Interviewer: How does a small helical binder grip a surface that mixes greasy side chains with charges and exposed backbone? That is the problem posed by this eukaryotic UMP-CMP kinase.

The target sequence is: MTSGAKLSNDDITVVFVLGGPGSGKGTQCEKLVQDFGFVHLSAGDLLREEQQRPGSEYGELIQNCLKEGKIVPMEVTVGLLEKAMIENDSNRFLIDGFPRQIDQALAFEKEVVKSTFIIYFECSEEVMLKRLLKRGETSGRVDDNAETIKKRFKTFLELSYPVVEHFRTQGKVKTIPSEDGVDEVYAKVKPIFTELFEQK

The starting minibinder, 87 residues long, is: ESERDLIRRIAEAILRLLKAVKSEKGRELREQFIRALEDALERMDRGDPEAAERLRNVLIFLYQMEDDDELAEWLEEGEEEERRRRQ

The two are predicted to dock like this:
Amino acid sequence: MTSGAKLSNDDITVVFVLGGPGSGKGTQCEKLVQDFGFVHLSAGDLLREEQQRPGSEYGELIQNCLKEGKIVPMEVTVGLLEKAMIENDSNRFLIDGFPRQIDQALAFEKEVVKSTFIIYFECSEEVMLKRLLKRGETSGRVDDNAETIKKRFKTFLELSYPVVEHFRTQGKVKTIPSEDGVDEVYAKVKPIFTELFEQK
Amino acid sequence: ESERDLIRRIAEAILRLLKAVKSEKGRELREQFIRALEDALERMDRGDPEAAERLRNVLIFLYQMEDDDELAEWLEEGEEEERRRRQ
Repeated sequence: MTSGAKLSNDDITVVFVLGGPGSGKGTQCEKLVQDFGFVHLSAGDLLREEQQRPGSEYGELIQNCLKEGKIVPMEVTVGLLEKAMIENDSNRFLIDGFPRQIDQALAFEKEVVKSTFIIYFECSEEVMLKRLLKRGETSGRVDDNAETIKKRFKTFLELSYPVVEHFRTQGKVKTIPSEDGVDEVYAKVKPIFTELFEQK
Repeated sequence: ESERDLIRRIAEAILRLLKAVKSEKGRELREQFIRALEDALERMDRGDPEAAERLRNVLIFLYQMEDDDELAEWLEEGEEEERRRRQ
């Protein structure tokens, strides 16, 4: 059931879930789905599914962006998220992997709904790697193991930190250290949502 | 080392591992990323002033399209295939 005419910012809970690789945010989202009945939407999954859908005009646009070395217009990602939210019969959404840029955040909140808050899973390894890159440390070679390449890739492309800071100035960010085990991290996450839904 | 040189080295490492993958899962999309990376790196070699931005955009696209698990599986599979070829 769509929630169009009945939905307002007061009736819908939307939480942006941000964090780098190795943060365990996917597992945390699974636990939140189980405990609080969230619908989990992944922006990456939506883009990949749309790119692969036969006959999709968005799919053709997405493929052309890749071919031409251009980023996907934020309207595509925002539109896919809005469609998914309308098609799901829920008033509780975890949005994973979005926003990754300021313009996405602004467009979503203007055109779809304002976020309730952001959970940011902070990884100390990512912070340390950023410091090394900022100091210009010379590297004779890039480590070629998959885990190191993935961390360097994500740290180099960290586009979400300005997004996190934008929401932090609004007092909307819950920062969770993500280095502990899954259960220890969730012990810090769960009370946030217990409090949210008890206050209503 | 410049940011341009670093992004180039990251892209080359990713490209090398992606090209080593033999799995059919996600092959069509993986090949699209391979060609986009190759094109951007070739432009960089020719001195195209927009090449670094193109390369960055392809990497952002990869970051947006593939969740951490699927990308990790591709890179790990590529690493395993390279190790096998080296003995």

Designer: It has to cover nonpolar patches while finding partners for any polar groups it takes out of water. Every structure and outcome we discuss is a model's prediction, untested by experiment.

Interviewer: The first trial puts glutamate in place of Asn57, in the binder's third helix. What happens?

Designer: The calculation disfavors it. Asn57 hydrogen-bonds to the backbone of target Gly69 and rests against target Lys70 and Ile71. Glutamate's side chain cannot donate that bond, which may matter, but the variant has no reliable modelled placement.

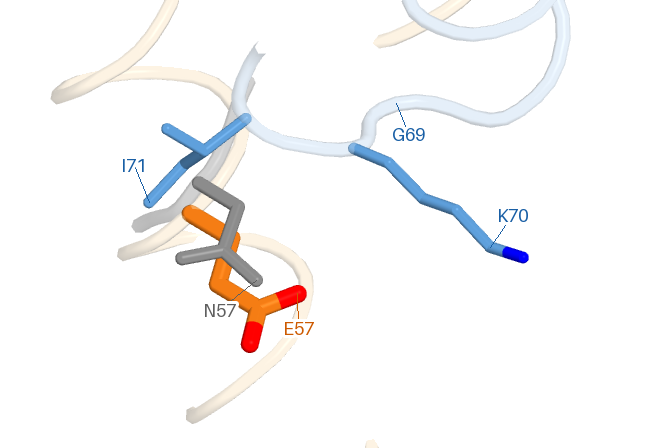
Glutamate in place of Asn57 near target Gly69, Lys70 and Ile71, with the old side chain gray, the new one orange and target residues blue. Here and below, any dashes link polar atoms that lie close in one sampled model; the text follows the consensus of the predictions, so the two can differ.

Interviewer: What about leucine in place of Ala36, arginine in place of Met65 and serine in place of Glu76?

Designer: That is expected to be a far weaker binder. Originally, Ala36 meets target Leu66, Met65 meets target Leu47 and Arg48, and Glu76 meets target Ala146. The new arginine might repel Arg48, but without a dependable pose or separate tests, the cause stays open.

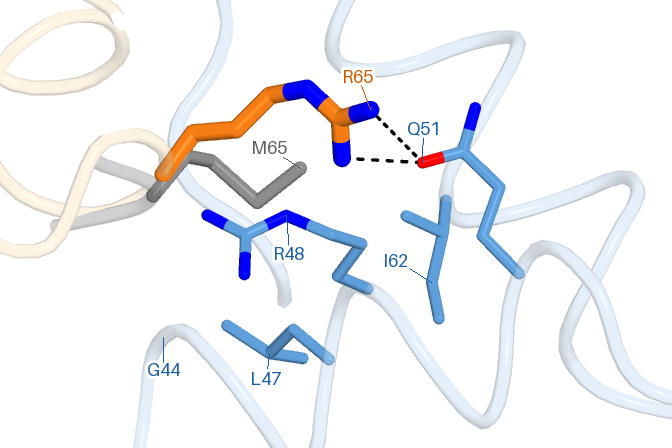
Arginine in place of Met65, near target Leu47, Arg48 and Ile62.

Interviewer: And methionine in place of Glu66, in a binder loop?

Designer: It is favored by the calculation and gives the best design so far. Glutamate only grazes target Arg48, and methionine grazes target Arg48 and Arg100. Such faint contacts don't explain the gain.

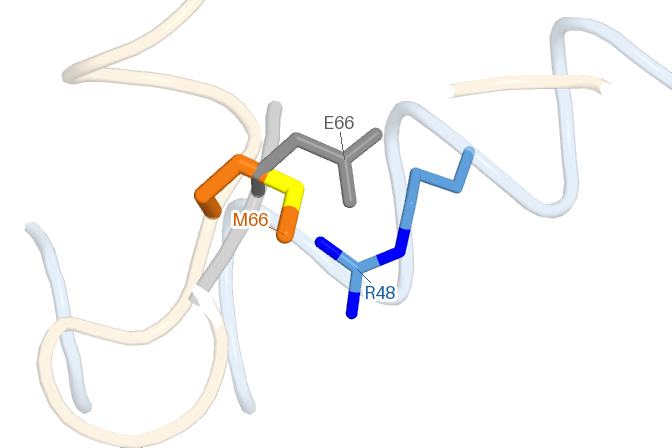
Methionine in place of Glu66, near target Arg48.

Interviewer: Keeping that, how does leucine fare in place of Phe61?

Designer: It is about level by the score and isn't retained. Both side chains reach from the third helix to target Cys65, Leu66 and Val72. Leucine trades target Ile62 for Lys70 and Ile71, so this patch seems not to require an aromatic ring.

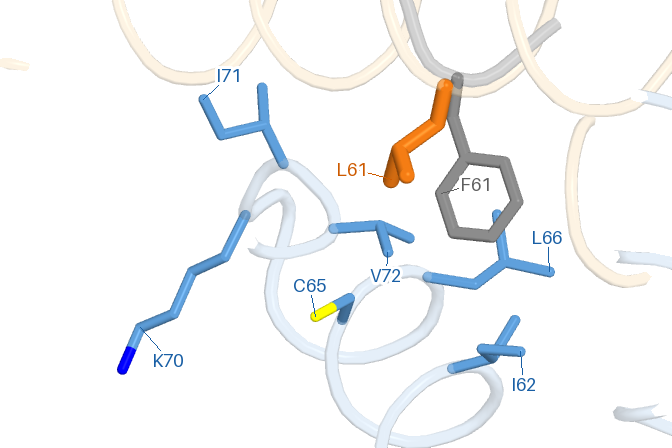
Leucine in place of Phe61, among target Ile62, Cys65, Leu66, Lys70, Ile71 and Val72.

Interviewer: Suppose we have tyrosine in place of both Leu17 and Asn57, and phenylalanine in place of Met65?

Designer: The set is computed to be unfavorable. Tyr17 adds a hydrogen bond to the target's Asp144 backbone, and Phe65 reaches target Gln51 and Ile62. However, the hydrogen bonds from Asn57 to target Gly69 and from Met65's backbone to target Arg48 disappear, perhaps outweighing the added packing.

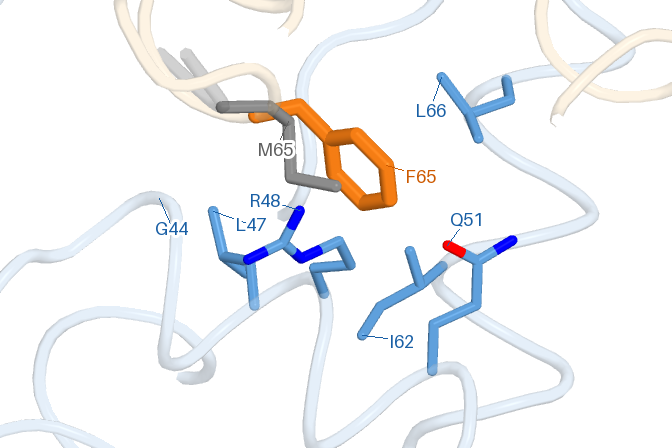
Phenylalanine in place of Met65, near target Leu47, Arg48, Gln51 and Ile62.

Interviewer: What comes of leucine in place of Arg54, phenylalanine in place of Asn57 and tyrosine in place of Met66?

Designer: The calculation strongly disfavors them and finds no trustworthy arrangement. Arg54 and Asn57 hydrogen-bond to the target backbone at Glu68 and Gly69. Their nonpolar replacements cannot, which may leave that backbone unsatisfied. Tyr66's share is unknown.

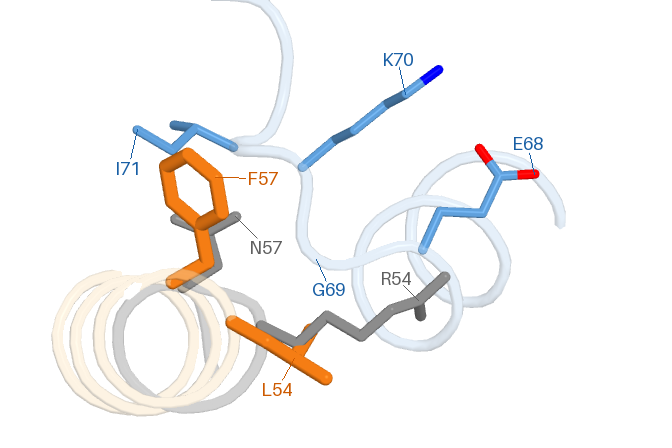
Phenylalanine in place of Asn57 and leucine in place of Arg54, along target Glu68 through Ile71.

Interviewer: How about histidine in place of Gly26, leucine in place of Phe61 and aspartate in place of Ala72?

Designer: This is expected to be a stronger binder and becomes the best design so far. Loop residue His26 leans on target Arg48, where glycine had no lasting contact. In the fourth helix, Asp72 adds a salt bridge to target Lys150, which alanine merely touched, although binder Glu70 loses its bridge to Arg48. Since Leu61 alone was neutral, the gain probably involves one or both of the others.

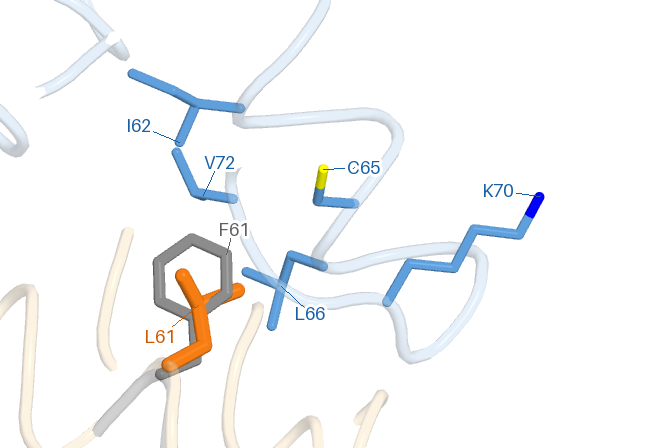
Leucine in place of Phe61, near target Cys65, Leu66 and Val72.

Interviewer: From there, what does glutamate in place of Lys22 do?

Designer: It is computed to be about neutral, so lysine stays. Neither residue engages the target consistently from this loop, which fits the indifference to charge.

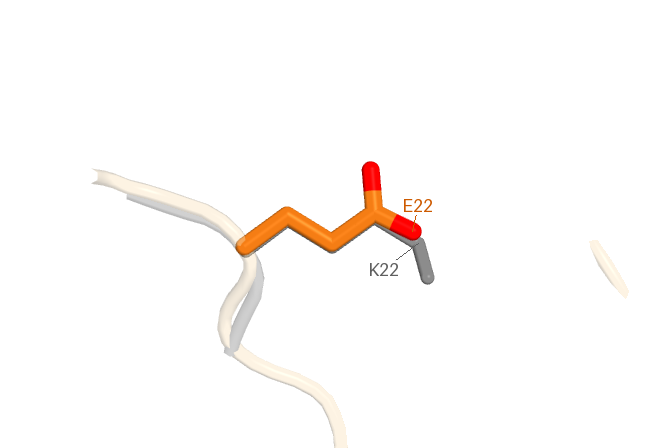
Glutamate in place of Lys22, with no target residue near enough to draw.

Interviewer: And proline in place of Asp69?

Designer: That is inferior by the score. Neither holds a contact with the target, and binder Ile60 even gains one with target Tyr161, so contacts don't explain it. Proline may constrain the backbone awkwardly early in the fourth helix.

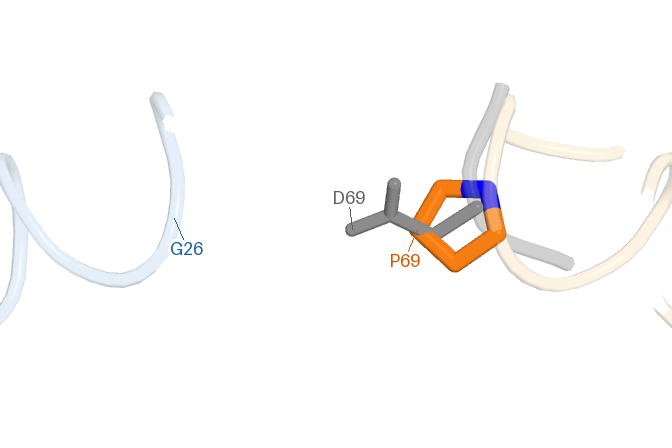
Proline in place of Asp69, near target Gly26.

Interviewer: What about leucine in place of Met65?

Designer: A weaker binder is expected. Leucine keeps target Leu47, Ile62 and the backbone hydrogen bond to Arg48, and adds Leu66, but no longer nestles against Arg48 and Gln51. Methionine's longer, unbranched chain may follow this surface better.

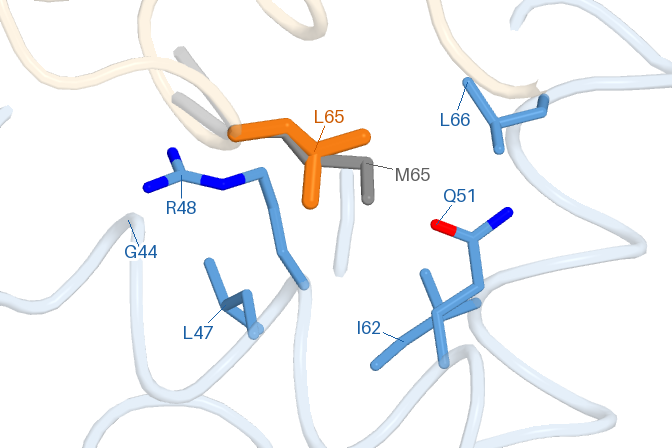
Leucine in place of Met65, near target Leu47, Arg48, Gln51, Ile62 and Leu66.

Interviewer: Next is threonine in place of Ile10, with phenylalanine in place of both Leu37 and Leu75. How does that compare?

Designer: It is superior by the score, and all three are carried forward. The binder settles differently. In the first helix, Thr10 meets target Lys151, whereas isoleucine met Arg152, Phe153 and Phe156. Position 75 moves from target Lys150 to Thr148 and Arg152, and an aromatic ring can pair well with arginine's flat, charged end. Binder Arg9 gains a salt bridge to target Glu147, while Phe37 stays off the interface. No single replacement can take the credit.

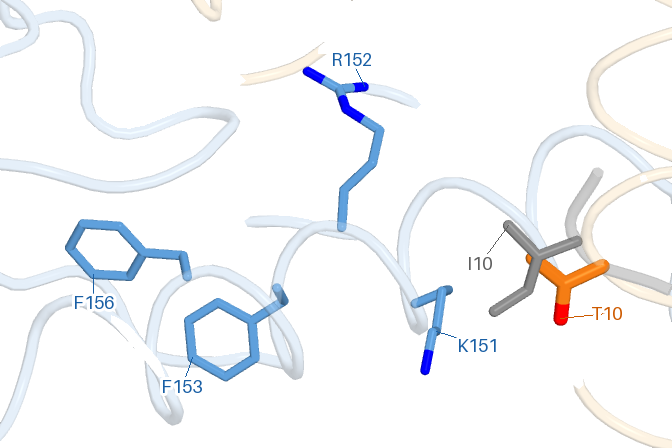
Threonine in place of Ile10, near target Lys151, Arg152, Phe153 and Phe156.

Interviewer: Then leucine in place of both Phe37 and Asp68, plus alanine in place of Glu76?

Designer: The calculation disfavors that combination. Leu68 still touches target Pro21 but loses aspartate's salt bridge to target Arg100 and backbone hydrogen bond to Arg152. Ala76 gives up target Lys134. The lost charge pair is a plausible cause, though the reversal at position 37 could contribute.

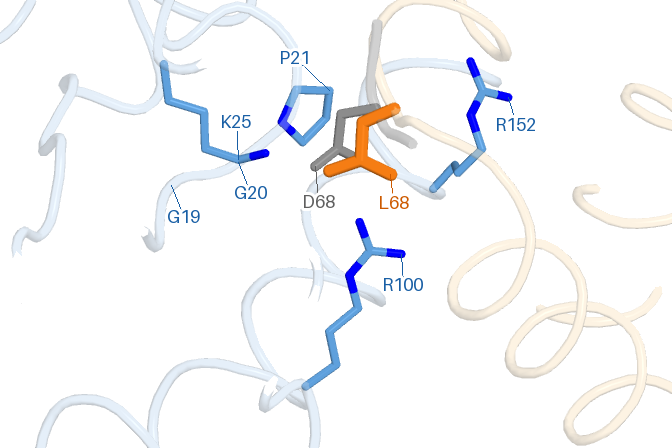
Leucine in place of Asp68, near target Gly20, Pro21, Arg100 and Arg152.

Interviewer: What of aspartate in place of both Glu28 and Glu79, with glycine in place of Leu59?

Designer: Those are computed to be unfavorable. All three shorten side chains: Asp28 loses a faint touch on target Gln52, Asp79 now only brushes target Asn145, and Gly59 abandons target Lys151. Glycine may also loosen the third helix.

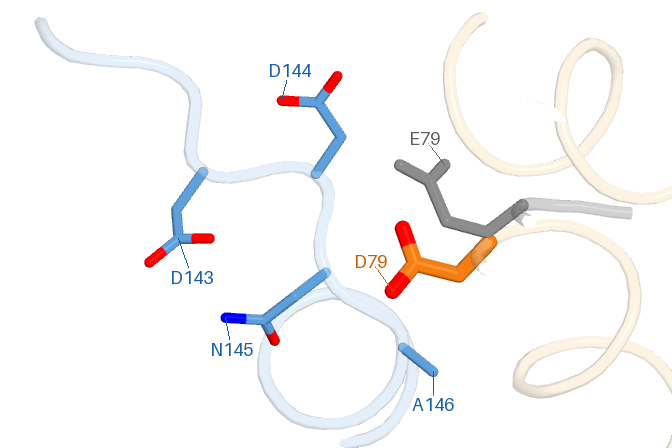
Aspartate in place of Glu79, near target Asp143 through Ala146.

Interviewer: And arginine in place of Asp67, isoleucine in place of Asp68 and proline in place of Leu71?

Designer: That design is far inferior by the score. Arg67 turns a like-charge encounter with target Asp45 into a salt bridge, but approaches the target's positive Arg48. Ile68 loses the bridge to target Arg100, and Pro71 may distort the fourth helix. The binder also moves, and its Arg9 and Arg16 lose their salt bridges, so the new charge pair comes with several losses.

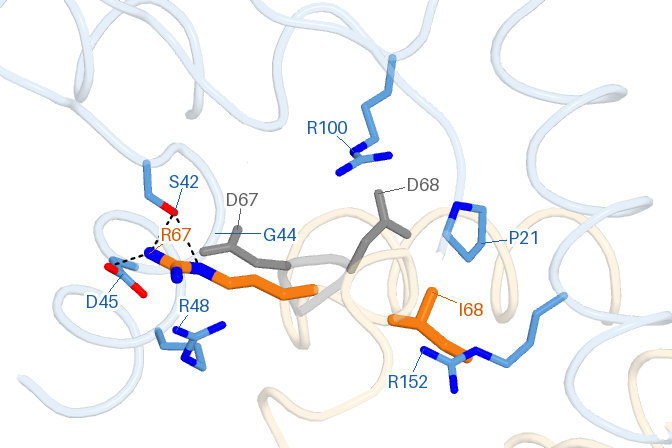
Arginine in place of Asp67 and isoleucine in place of Asp68, near target Asp45, Arg48, Arg100 and Arg152.

Interviewer: How do leucine in place of Val58, methionine in place of Gln64 and tyrosine in place of Asp68 fare?

Designer: They are expected to make a weaker binder. Position 58 keeps its contact with target Gly69, but Met64 loses glutamine's hydrogen bond to the target's Val72 backbone. Tyr68 lies along target Gly19 through Pro21 without bridging to Arg100, and the binder repositions. Here, extra packing seems a poor exchange for polar partners.

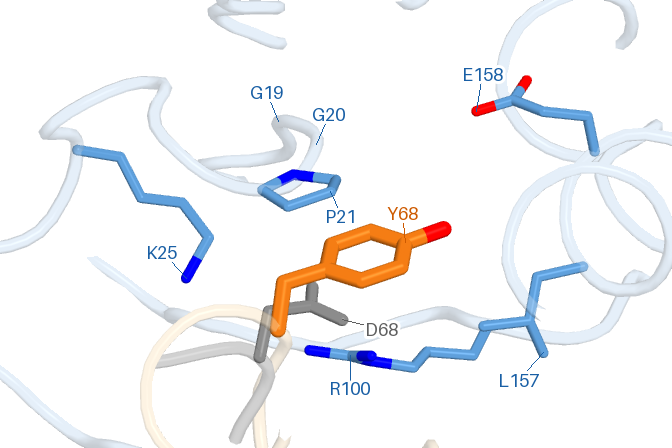
Tyrosine in place of Asp68, near target Gly19, Gly20, Pro21 and Arg100.

Interviewer: Consider serine in place of Arg16, glutamine in place of Met66 and threonine in place of Phe75.

Designer: These are heavily disfavored by the calculation. Ser16 loses the salt bridge to target Asp144, and Thr75 only skims target Ser139, where phenylalanine covered Thr148 and Arg152. In the altered pose, Gln66's backbone hydrogen-bonds to target Arg100, apparently too little compensation.

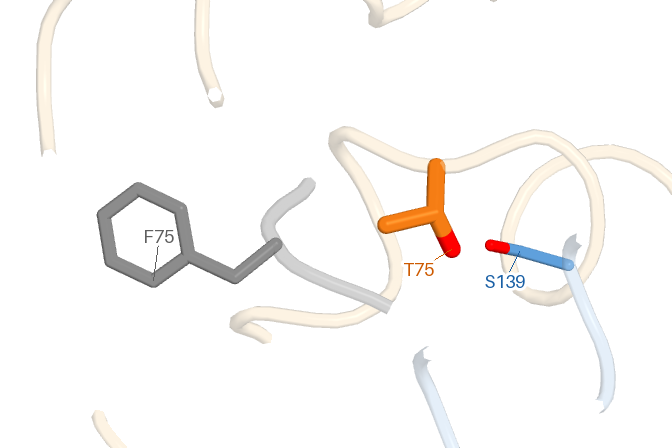
Threonine in place of Phe75 near target Ser139, with the old binder laid onto the new pose.

Interviewer: What does alanine in place of Glu76 do alone?

Designer: It roughly ties by the score, and glutamate stays. The contact with target Lys134 goes, as does binder Gln32's hydrogen bond to target Gln63, so both look dispensable. The earlier setback that included Ala76 therefore probably owes more to Leu37 or Leu68.

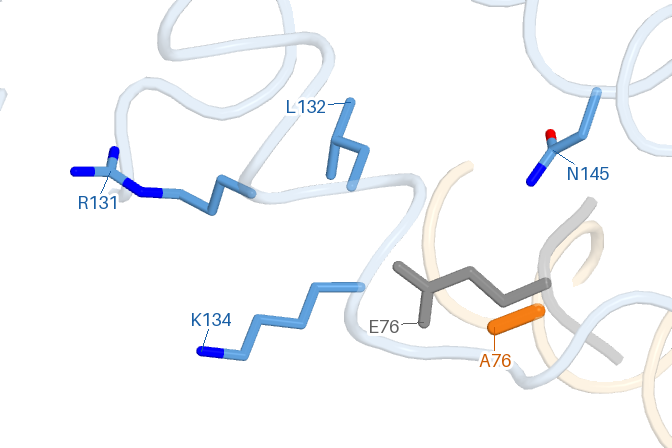
Alanine in place of Glu76, near target Arg131, Leu132, Lys134 and Asn145.

Interviewer: And valine in place of Leu17, glutamine in place of Leu61 and glycine in place of Met65?

Designer: A much weaker binder is expected. Val17 loses target Asp144 and Asn145. Gln61 gains a hydrogen bond to the target's Lys70 backbone but leaves Cys65. Gly65 keeps its backbone bond to target Arg48, yet has no side chain to cover Leu47, Ile62 and Leu66. Lost nonpolar burial is a likely cost.

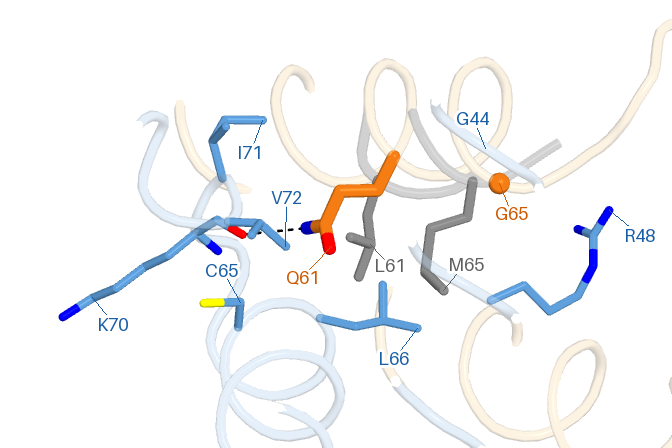
Glutamine in place of Leu61 and glycine in place of Met65, near target Arg48, Cys65, Leu66 and Lys70.

Interviewer: Which design comes out best overall?

Designer: The one carrying Thr10, His26, Phe37, Leu61, Met66, Asp72 and Phe75. It is far superior to the start by the score, and its interface is predicted with confidence.

Its sequence is: ESERDLIRRTAEAILRLLKAVKSEKHRELREQFIRAFEDALERMDRGDPEAAERLRNVLILLYQMMDDDELDEWFEEGEEEERRRRQ

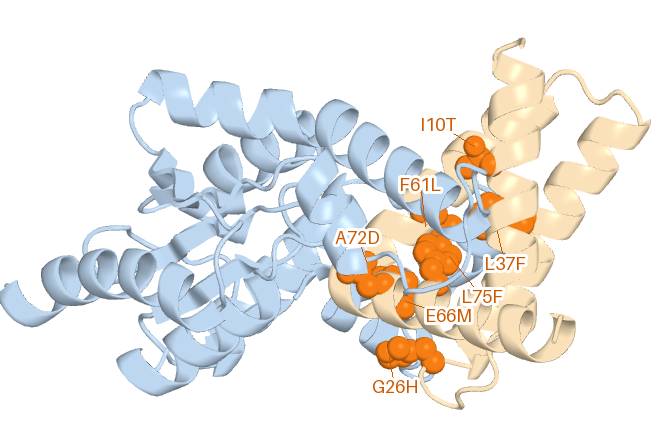
The whole final complex, with the target pale blue, the binder pale orange and side chains that differ from the start as orange spheres.

Interviewer: So what does this target want from a binder?

Designer: The predictions favor nonpolar cover for target Leu47, Ile62, Cys65 and Leu66, with methionine at binder position 65 and leucine or phenylalanine at 61. Beside that patch, they favor hydrogen-bonding side chains, binder Arg54 and Gln64, along the target backbone from Lys67 to Val72. Neutral Asn57 belongs there too, although its original hydrogen bond is absent from the final model.

Elsewhere, the favored design pairs binder Arg9 and Arg16 with target Glu147 and Asp144, and binder Asp68 and Asp72 with target Arg100 and Arg152. Binder Phe75 lies against target Thr148 and Arg152. Most of this evidence comes from grouped replacements, so individual contributions are uncertain.

The predictions argue against trading polar partners for greasy bulk, cutting interface side chains down to glycine, or putting proline early in the fourth helix.